# Reshaping a Helical Minibinder Against a PLD Phosphodiesterase Domain

The target was a PLD phosphodiesterase domain-containing protein from the bacterial candidate phyla, and the binder was a helical miniprotein of 90 residues.

Target sequence: MFKRLFLSKSVAPELLQSALHTEGTFYNSFVRDLRHAKREVIIESPFIACKRTESLLPAFRRLARRGVSIRINTRNPRHHERELQIQAWQSVKKLREAGVKVKFYNDMRHRKLAIIDRSILWEGSLNILSQSYSKEVMRRTNSPVLANQMLRFTGISRWL

Starting binder sequence: GDRDRDRDRRRREEVADLEEQIRDNIEELALLKELLAEVQAEKKAVKDGGSKKGKKLKKQEKQLEEIIAENIESIPNLIERLAEVKALLQ

Here is the predicted structure of the unmutated complex.
Amino acid sequence: MFKRLFLSKSVAPELLQSALHTEGTFYNSFVRDLRHAKREVIIESPFIACKRTESLLPAFRRLARRGVSIRINTRNPRHHERELQIQAWQSVKKLREAGVKVKFYNDMRHRKLAIIDRSILWEGSLNILSQSYSKEVMRRTNSPVLANQMLRFTGISRWL
Amino acid sequence: GDRDRDRDRRRREEVADLEEQIRDNIEELALLKELLAEVQAEKKAVKDGGSKKGKKLKKQEKQLEEIIAENIESIPNLIERLAEVKALLQ
Repeated sequence: MFKRLFLSKSVAPELLQSALHTEGTFYNSFVRDLRHAKREVIIESPFIACKRTESLLPAFRRLARRGVSIRINTRNPRHHERELQIQAWQSVKKLREAGVKVKFYNDMRHRKLAIIDRSILWEGSLNILSQSYSKEVMRRTNSPVLANQMLRFTGISRWL
Repeated sequence: GDRDRDRDRRRREEVADLEEQIRDNIEELALLKELLAEVQAEKKAVKDGGSKKGKKLKKQEKQLEEIIAENIESIPNLIERLAEVKALLQ
């Protein structure tokens, strides 16, 4: 409960609850969020690579066994160099075997997003499904309002 | 509410989803076959198949053949499921 004021009102709680993460802290927090997902995980990553995918597969398998919907939007591998194309196809094969739906897009999308249960929004610079050796930032916001705002803004299909 | 209307809506959504999966699978298969053809052409052009380049191309070929086989195997299953769901709507 906030300290009493003459006219009590909510402070913008979404901004107070958001947190920043680096490339070194993101995946532990992200996996924790995945473990608690109840209905739906949506991820957008422009690239998919084998090593990062393999590290996330145990979490995805657990979610799929519990009936949680997992959807990944990514650029069509045809737009990558050959070695990266093959890595992407191999990773997509493993993701689909784990029960993840993967959709390819031919546009120039480059967003890095994850939306969990239409309530937790991850956004930033880090390619969620590939390796990064650079300095990155990701913001975690626990807000159904902001998560749904992002879904509407991007036009990413919602699952109900 | 009308449970029959809700059930039919979910089935129509499943039909649309299955039709999209089939189209995507066919498109992806075409892309995979193009990539395999490129790898096979380069493999034939390599002077020494036992070289590092030749061995890499053989590995890539095998990887793509495996992915293609799984992709082909999934198409009849999707078509069968689509027919089942369509039958439930009639």

The site ran along a helical stretch of the target, from Arg78 and Arg82 past Ile86 and Trp89 to Lys93 and Arg96, and onto a strand carrying Lys101, Lys103 and Phe104. Two binder helices lay against it. All structures here were computed, and every effect reflects a model's rating of the interface rather than a measurement. Each design was made from the running best and compared with it.

## The helical face from Arg78 to Lys93

The first design combined Ala16Val, Ala30Pro and Leu31Glu in the binder's first helix, and predicted affinity increased. Positions 16 and 30 had no lasting contact with the target before or after. Leu31 had rested against the target's Arg78, whereas Glu31 formed a salt bridge with that arginine and a hydrogen bond to Asn76. Pairing the charges is the likeliest explanation, although the swaps were not tested separately. All three were carried forward.

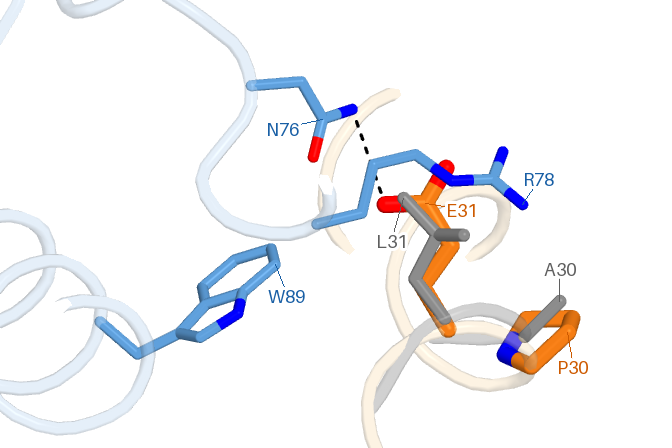
Leu31Glu and Ala30Pro beside the target's Asn76, Arg78 and Trp89, with old side chains in gray, new ones in orange and target residues in blue. Here and below, any dashes link polar atoms that lie close in one sampled model; a bond that most other predictions lack is treated as absent in the text.

With Glu42Pro, farther along the first helix, the binder was predicted to bind worse. Glu42 had made a salt bridge with the target's Arg82, and proline made no stable contact. The binder's Glu38 also lost its bridge to Arg82, and its Gln63 came away from the target's Ile86. Proline removes the charge and can distort a helix, and either effect may have contributed.

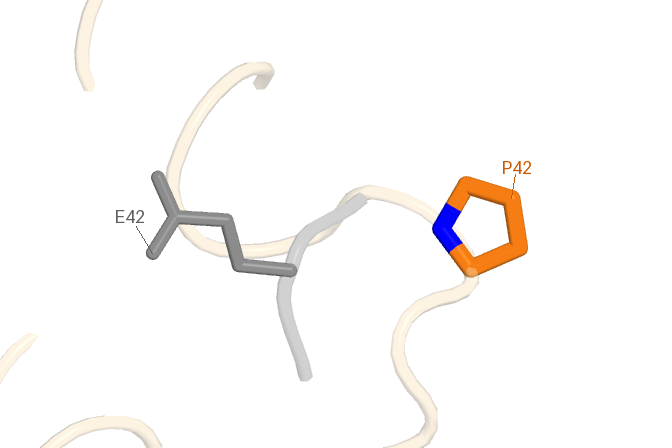
Glu42Pro, with the old binder laid onto the new pose and no target residue near enough to draw.

Ile67Met and Glu70Val, both in the second helix, together decreased predicted affinity. Methionine lay against the target's Trp89 and Gln90 as isoleucine had. Valine kept the contact with the target's Lys93 and removed a negative charge from beside its Glu97. These contacts did not explain the decrease, and neither swap was kept.

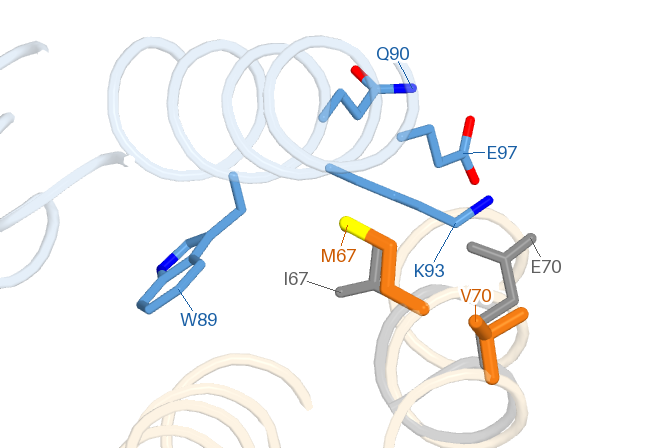
Ile67Met and Glu70Val with the target's Trp89, Gln90, Lys93 and Glu97.

Val39Ala, back in the first helix, was predicted to bind worse. Valine had pressed against the target's Arg82, but alanine only grazed it. An arginine offers a stretch of hydrocarbon as well as a charged tip, and alanine was probably too short to cover it.

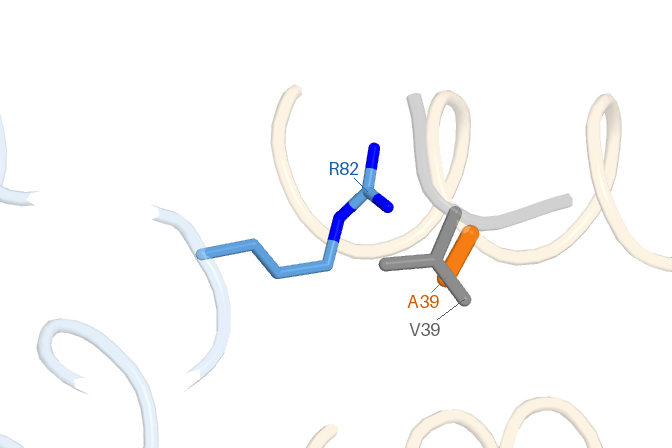
Val39Ala beside the target's Arg82.

The next design made three swaps in the first helix, Glu20Leu, Leu35Ile and Glu38His, and its predicted affinity decreased. Position 20 lost its faint contact with the target's Lys103, and the binder's Asp24 lost its salt bridge to the same lysine. Leu35 had fitted against the target's Arg82 and Gln85, while isoleucine merely brushed Gln85 and Trp89. His38 replaced a salt bridge to Arg82 with a glancing touch. The interface had loosened in several places, so no single swap could be blamed.

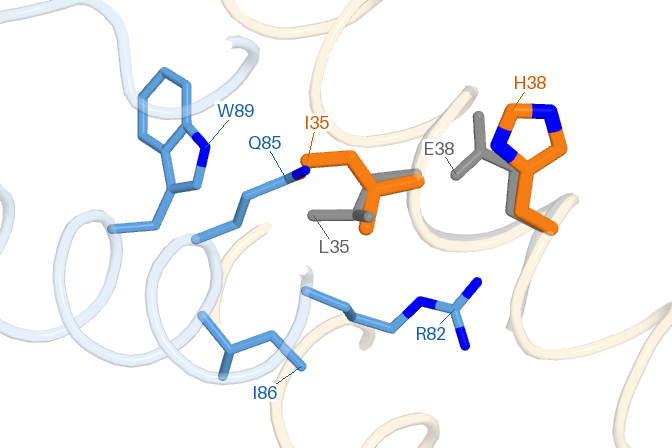
Leu35Ile and Glu38His with the target's Arg82, Gln85, Ile86 and Trp89.

Glu42Lys lowered predicted affinity. Where glutamate had paired with the target's Arg82, lysine placed a positive charge beside it. The binder's Val39 lost contact with Arg82, and its Gln63 and Leu64 left the target's Ile86, though Gln63 gained a hydrogen bond to the target's Gln90. Along with the proline result, this suggested that the negative charge at position 42 helped seat this end of the binder.

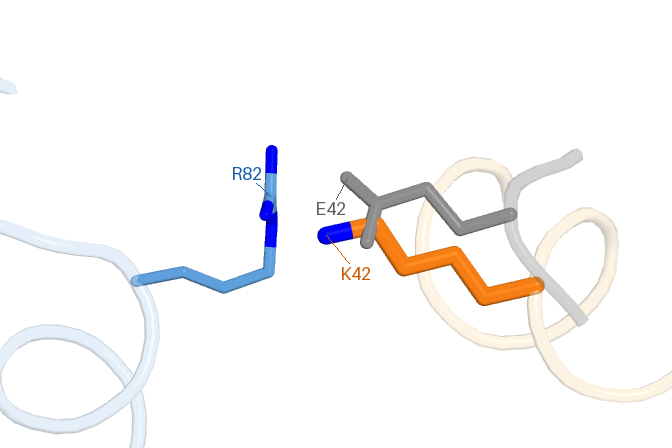
Glu42Lys beside the target's Arg82.

## The second helix and its neighbors

Asn71Gln, in the second helix, was predicted to bind better. Asparagine had made no consistent contact, while glutamine, longer by one methylene group, just reached the target's Trp89 and Arg96. Such light contacts explained the gain only in part, and glutamine's greater preference for helices may also have helped. This design became the running best.

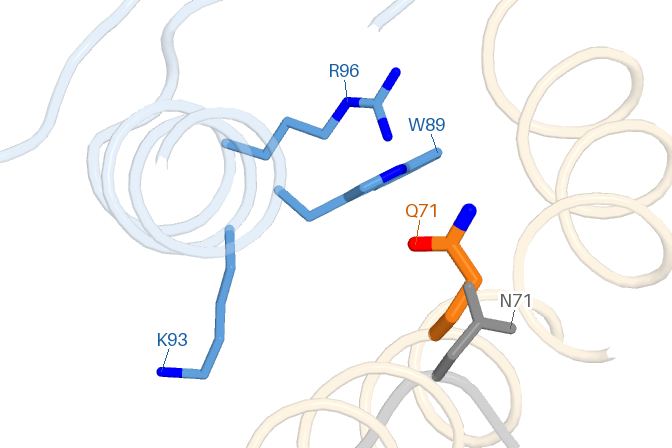
Asn71Gln with the target's Trp89, Lys93 and Arg96.

Predicted affinity decreased with Gln60Lys. Like glutamine, lysine lay against the target's Ile86, and it added a salt bridge to Glu83, but the binder's Gln63 lost its contact with Ile86. The new bridge may not have made up for that lost packing, or for bringing a positive charge toward the target's Arg82. An added charge pair did not guarantee a better prediction.

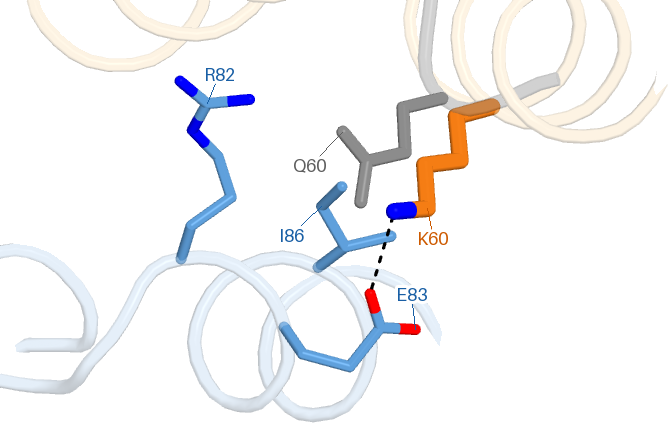
Gln60Lys with the target's Arg82, Glu83 and Ile86.

Glu70Arg left predicted affinity about the same. Glutamate had formed a salt bridge with the target's Lys93 while sitting close to the like charge of its Glu97. Arginine bridged to Glu97 instead and still leaned on Lys93. With target residues of opposite charge on either side, the swap seemingly traded one partner for another, and the running best stood.

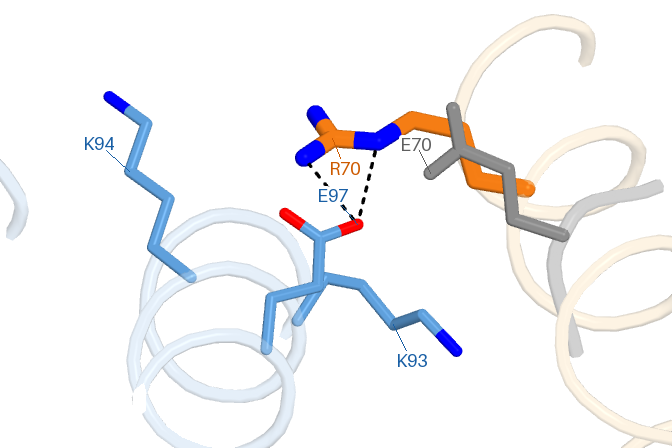
Glu70Arg with the target's Lys93, Lys94 and Glu97.

A design spanning both helices, with Val39Phe, Gln60Glu and Gln63Met, was predicted to bind far worse. Phe39 extended from the target's Arg82 to Ile86, Glu60 stayed on Ile86, and Met63 touched both Ile86 and Gln90. Elsewhere, the binder's Gln71 gained a hydrogen bond to the target's Arg96, while its Gln21 lost contact with that residue. The contacts gave no clear reason for so large a drop, though crowding around Ile86 or repulsion between Glu60 and the target's Glu83 were possibilities.

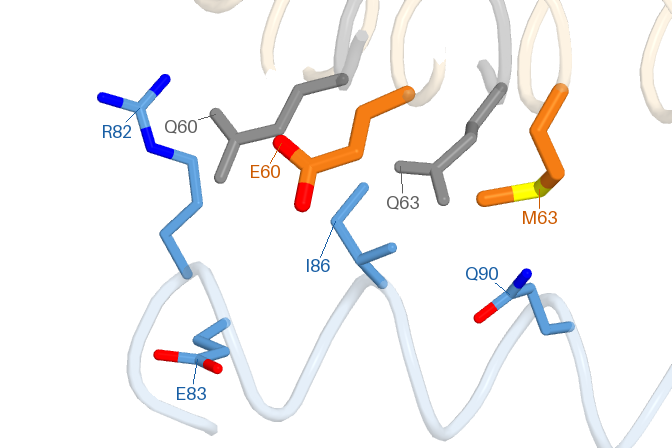
Gln63Met and Gln60Glu with the target's Arg82, Glu83, Ile86 and Gln90.

## The outer stretches of the helices

Glu80Ala, farther along the second helix, made no appreciable difference to predicted affinity. Neither side chain engaged the target, so there was apparently little to gain or lose. The swap was not carried forward.

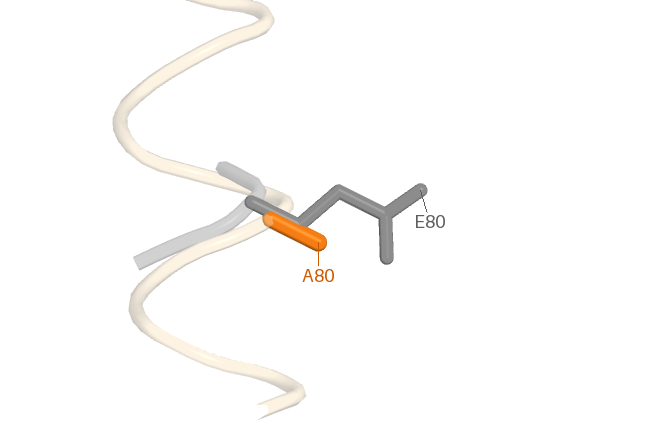
Glu80Ala, with no target residue close enough to be drawn.

With Asp8Glu in the first helix and Glu66Asp in the second, the binder was predicted to bind about as well as before. Both swaps preserved the negative charge, and neither position held a contact with the target in either form. The running best was unchanged.

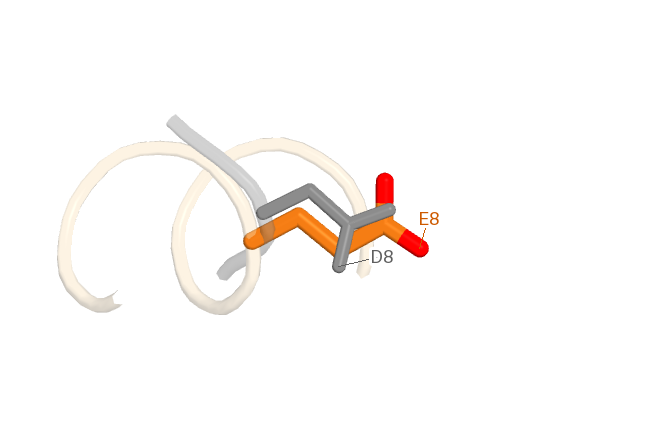
Asp8Glu, with no target residue within drawing range.

## From the strand across to Trp89 and Arg82

Asp17Ser and Glu31Leu, both in the first helix, caused a large decrease in predicted affinity. Asp17 had lain against the target's Lys101 and formed a salt bridge with Arg158, whereas serine only skimmed Lys101. Restoring leucine at position 31 kept the packing on the target's Arg78 but gave up the salt bridge and the hydrogen bond to Asn76. The binder's Gln21 and Gln63 also lost their contacts. The result fitted a preference for acidic residues opposite these basic ones, without showing which swap cost more.

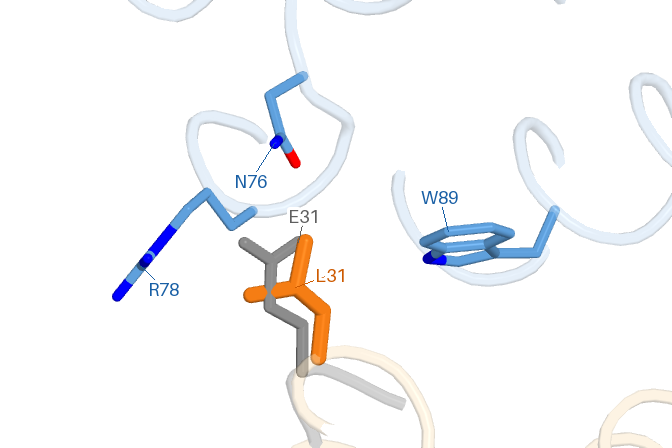
Glu31Leu with the target's Asn76, Arg78 and Trp89.

Pairing Glu28Ala in the first helix with Glu70Ala in the second increased predicted affinity. Glu28 had touched the target's Trp89 and Phe104 and bridged to Arg96, while alanine kept only the Trp89 contact. Ala70 stayed against the target's Lys93 without the salt bridge, and no longer put a like charge near Glu97.

The neighboring contacts shifted too. The binder's Asp24 left the target's Lys103 and took over the Arg96 bridge and the Phe104 contact, and its Ile67 reached Ile86. Meanwhile Glu31 lost its hydrogen bond to the target's Asn76, and Leu35 parted from the target's Gln85. Smaller side chains may have let the helices settle more comfortably around Trp89, though neither swap was isolated. Both entered the running best.

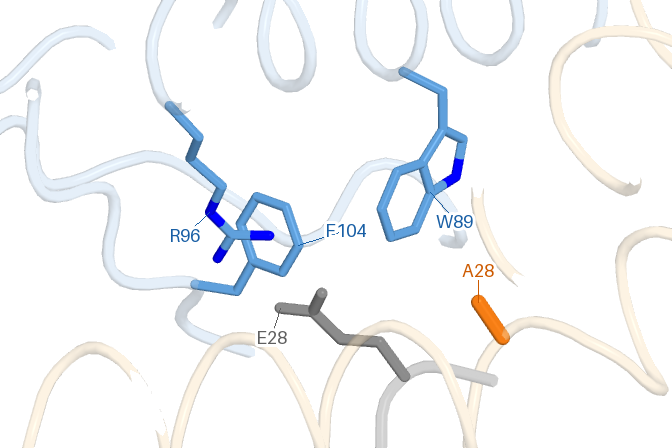
Glu28Ala with the target's Trp89, Arg96 and Phe104.

Asp24Glu, Leu32Tyr and Glu42Ala, all in the first helix, were together predicted to bind far worse. The model could not place this binder with confidence, so its new contacts were unknown. In the running best, Asp24 had engaged the target's Arg96 and Phe104, Leu32 had rested on Trp89, and Glu42 had paired with Arg82. Losing Glu42 had been unfavorable twice before, but the longer acid or the bulkier tyrosine could also have contributed.

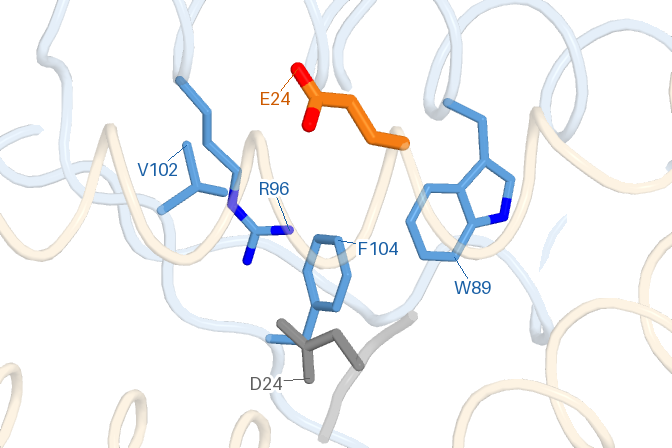
Asp24Glu, with the variant laid onto the earlier design's pose beside the target's Trp89, Arg96, Val102 and Phe104.

## Around Ile86

Glu31Phe in the first helix, with Gln63His and Leu64Arg in the second, sharply decreased predicted affinity. Phenylalanine lay on the target's Arg78 but could not form the salt bridge. His63 lost contact with the target's Ile86, while Arg64 kept it but brought a positive charge toward Arg82. The binder's Glu20, Leu32 and Val39 also lost packing contacts, although Leu35 regained the target's Gln85. Removing Glu31 had again accompanied a large drop, and again other swaps clouded the cause.

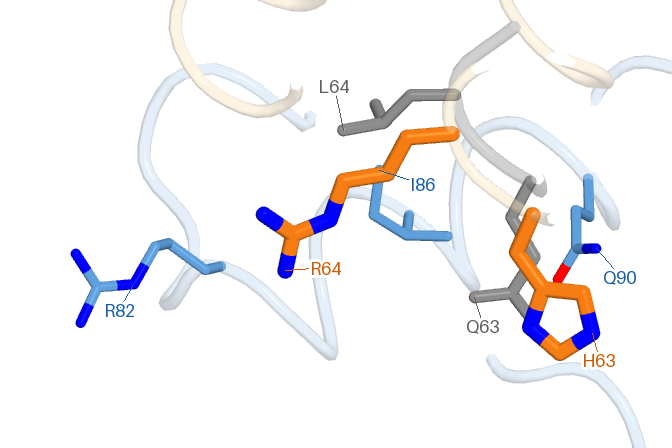
Leu64Arg and Gln63His with the target's Arg82, Ile86 and Gln90.

On its own, Leu64Tyr left predicted affinity essentially unchanged. Tyrosine kept leucine's contact with the target's Ile86, reached Arg82 and hydrogen bonded to Gln85. The binder's Glu13 also met the target's Trp159, and its Lys56 bridged to the target's Glu83. However, the binder's Leu32 left Trp89, Leu35 left Arg82, and Gln60 lost a hydrogen bond to Glu83. Gains and losses appeared to cancel, and the swap was not kept.

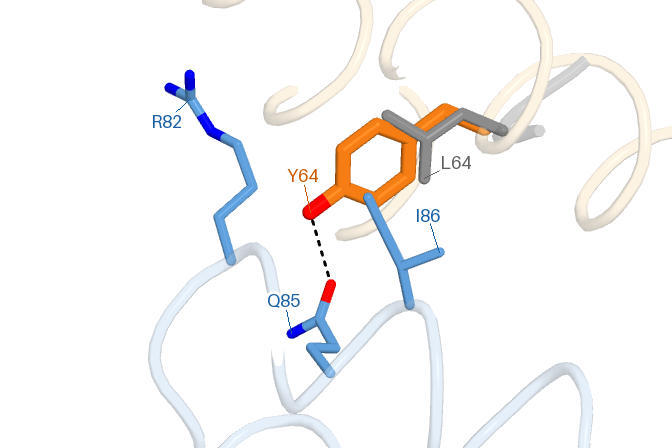
Leu64Tyr with the target's Arg82, Gln85 and Ile86.

The design with Glu38Asp in the first helix and Leu64Val in the second was predicted to bind about as well as the running best. The shorter Asp38 lost the salt bridge and scarcely reached the target's Arg82. Val64 still lay against Ile86, though the binder's Leu32 came off the target's Trp89. Both positions seemed to tolerate shortening, at least in combination, but neither swap was carried forward.

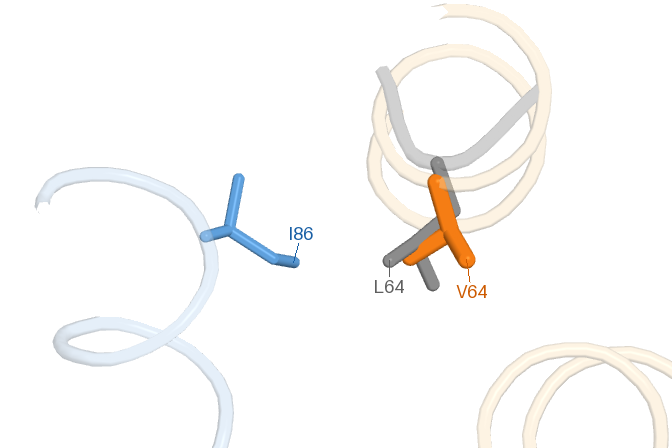
Leu64Val beside the target's Ile86.

## The interface as a whole

The best design overall carried Ala16Val, Glu28Ala, Ala30Pro, Leu31Glu, Glu70Ala and Asn71Gln. It was predicted to bind far better than the starting binder, and its interface was modelled with confidence.

Its sequence: GDRDRDRDRRRREEVVDLEEQIRDNIEALPELKELLAEVQAEKKAVKDGGSKKGKKLKKQEKQLEEIIAAQIESIPNLIERLAEVKALLQ

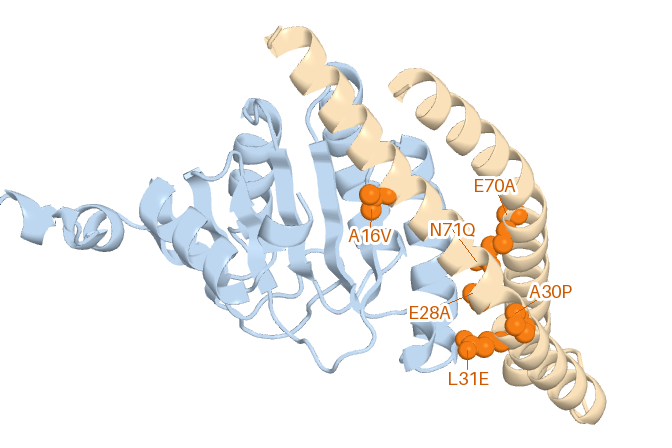
The whole final complex, with the target in pale blue, the binder in pale orange and the side chains that differ from the start as orange spheres.

The predictions favored acidic binder residues opposite the target's basic rim. The clearest case was Glu42 facing Arg82, followed by Glu31 facing Arg78, which was only ever changed alongside other swaps. Asp17, Glu20 and Asp24 met the target's Lys101, Lys103 and Arg96, though their separate contributions were unresolved. The bridge from Glu38 to Arg82 appeared more dispensable.

In the center, the predictions favored modest nonpolar side chains: Leu35 and Val39 along the target's Arg82, and Ala28, Leu32 and Ile67 around its Trp89. Binder position 64, on the target's Ile86, accepted leucine, tyrosine or valine. Neutral glutamines suited positions 60 and 63 beside Ile86 and position 71 beside Trp89. Position 70 needed no particular charge, and alanine served there in the best design.

The predictions argued against proline or lysine at binder position 42, alanine at 39 and lysine at 60. Less certainly, they disfavored a hydrophobic residue at 31 and several larger side chains added at once near the target's Ile86. Extra contacts alone were a poor guide, so each swap was best judged by what happened to its neighbors as well.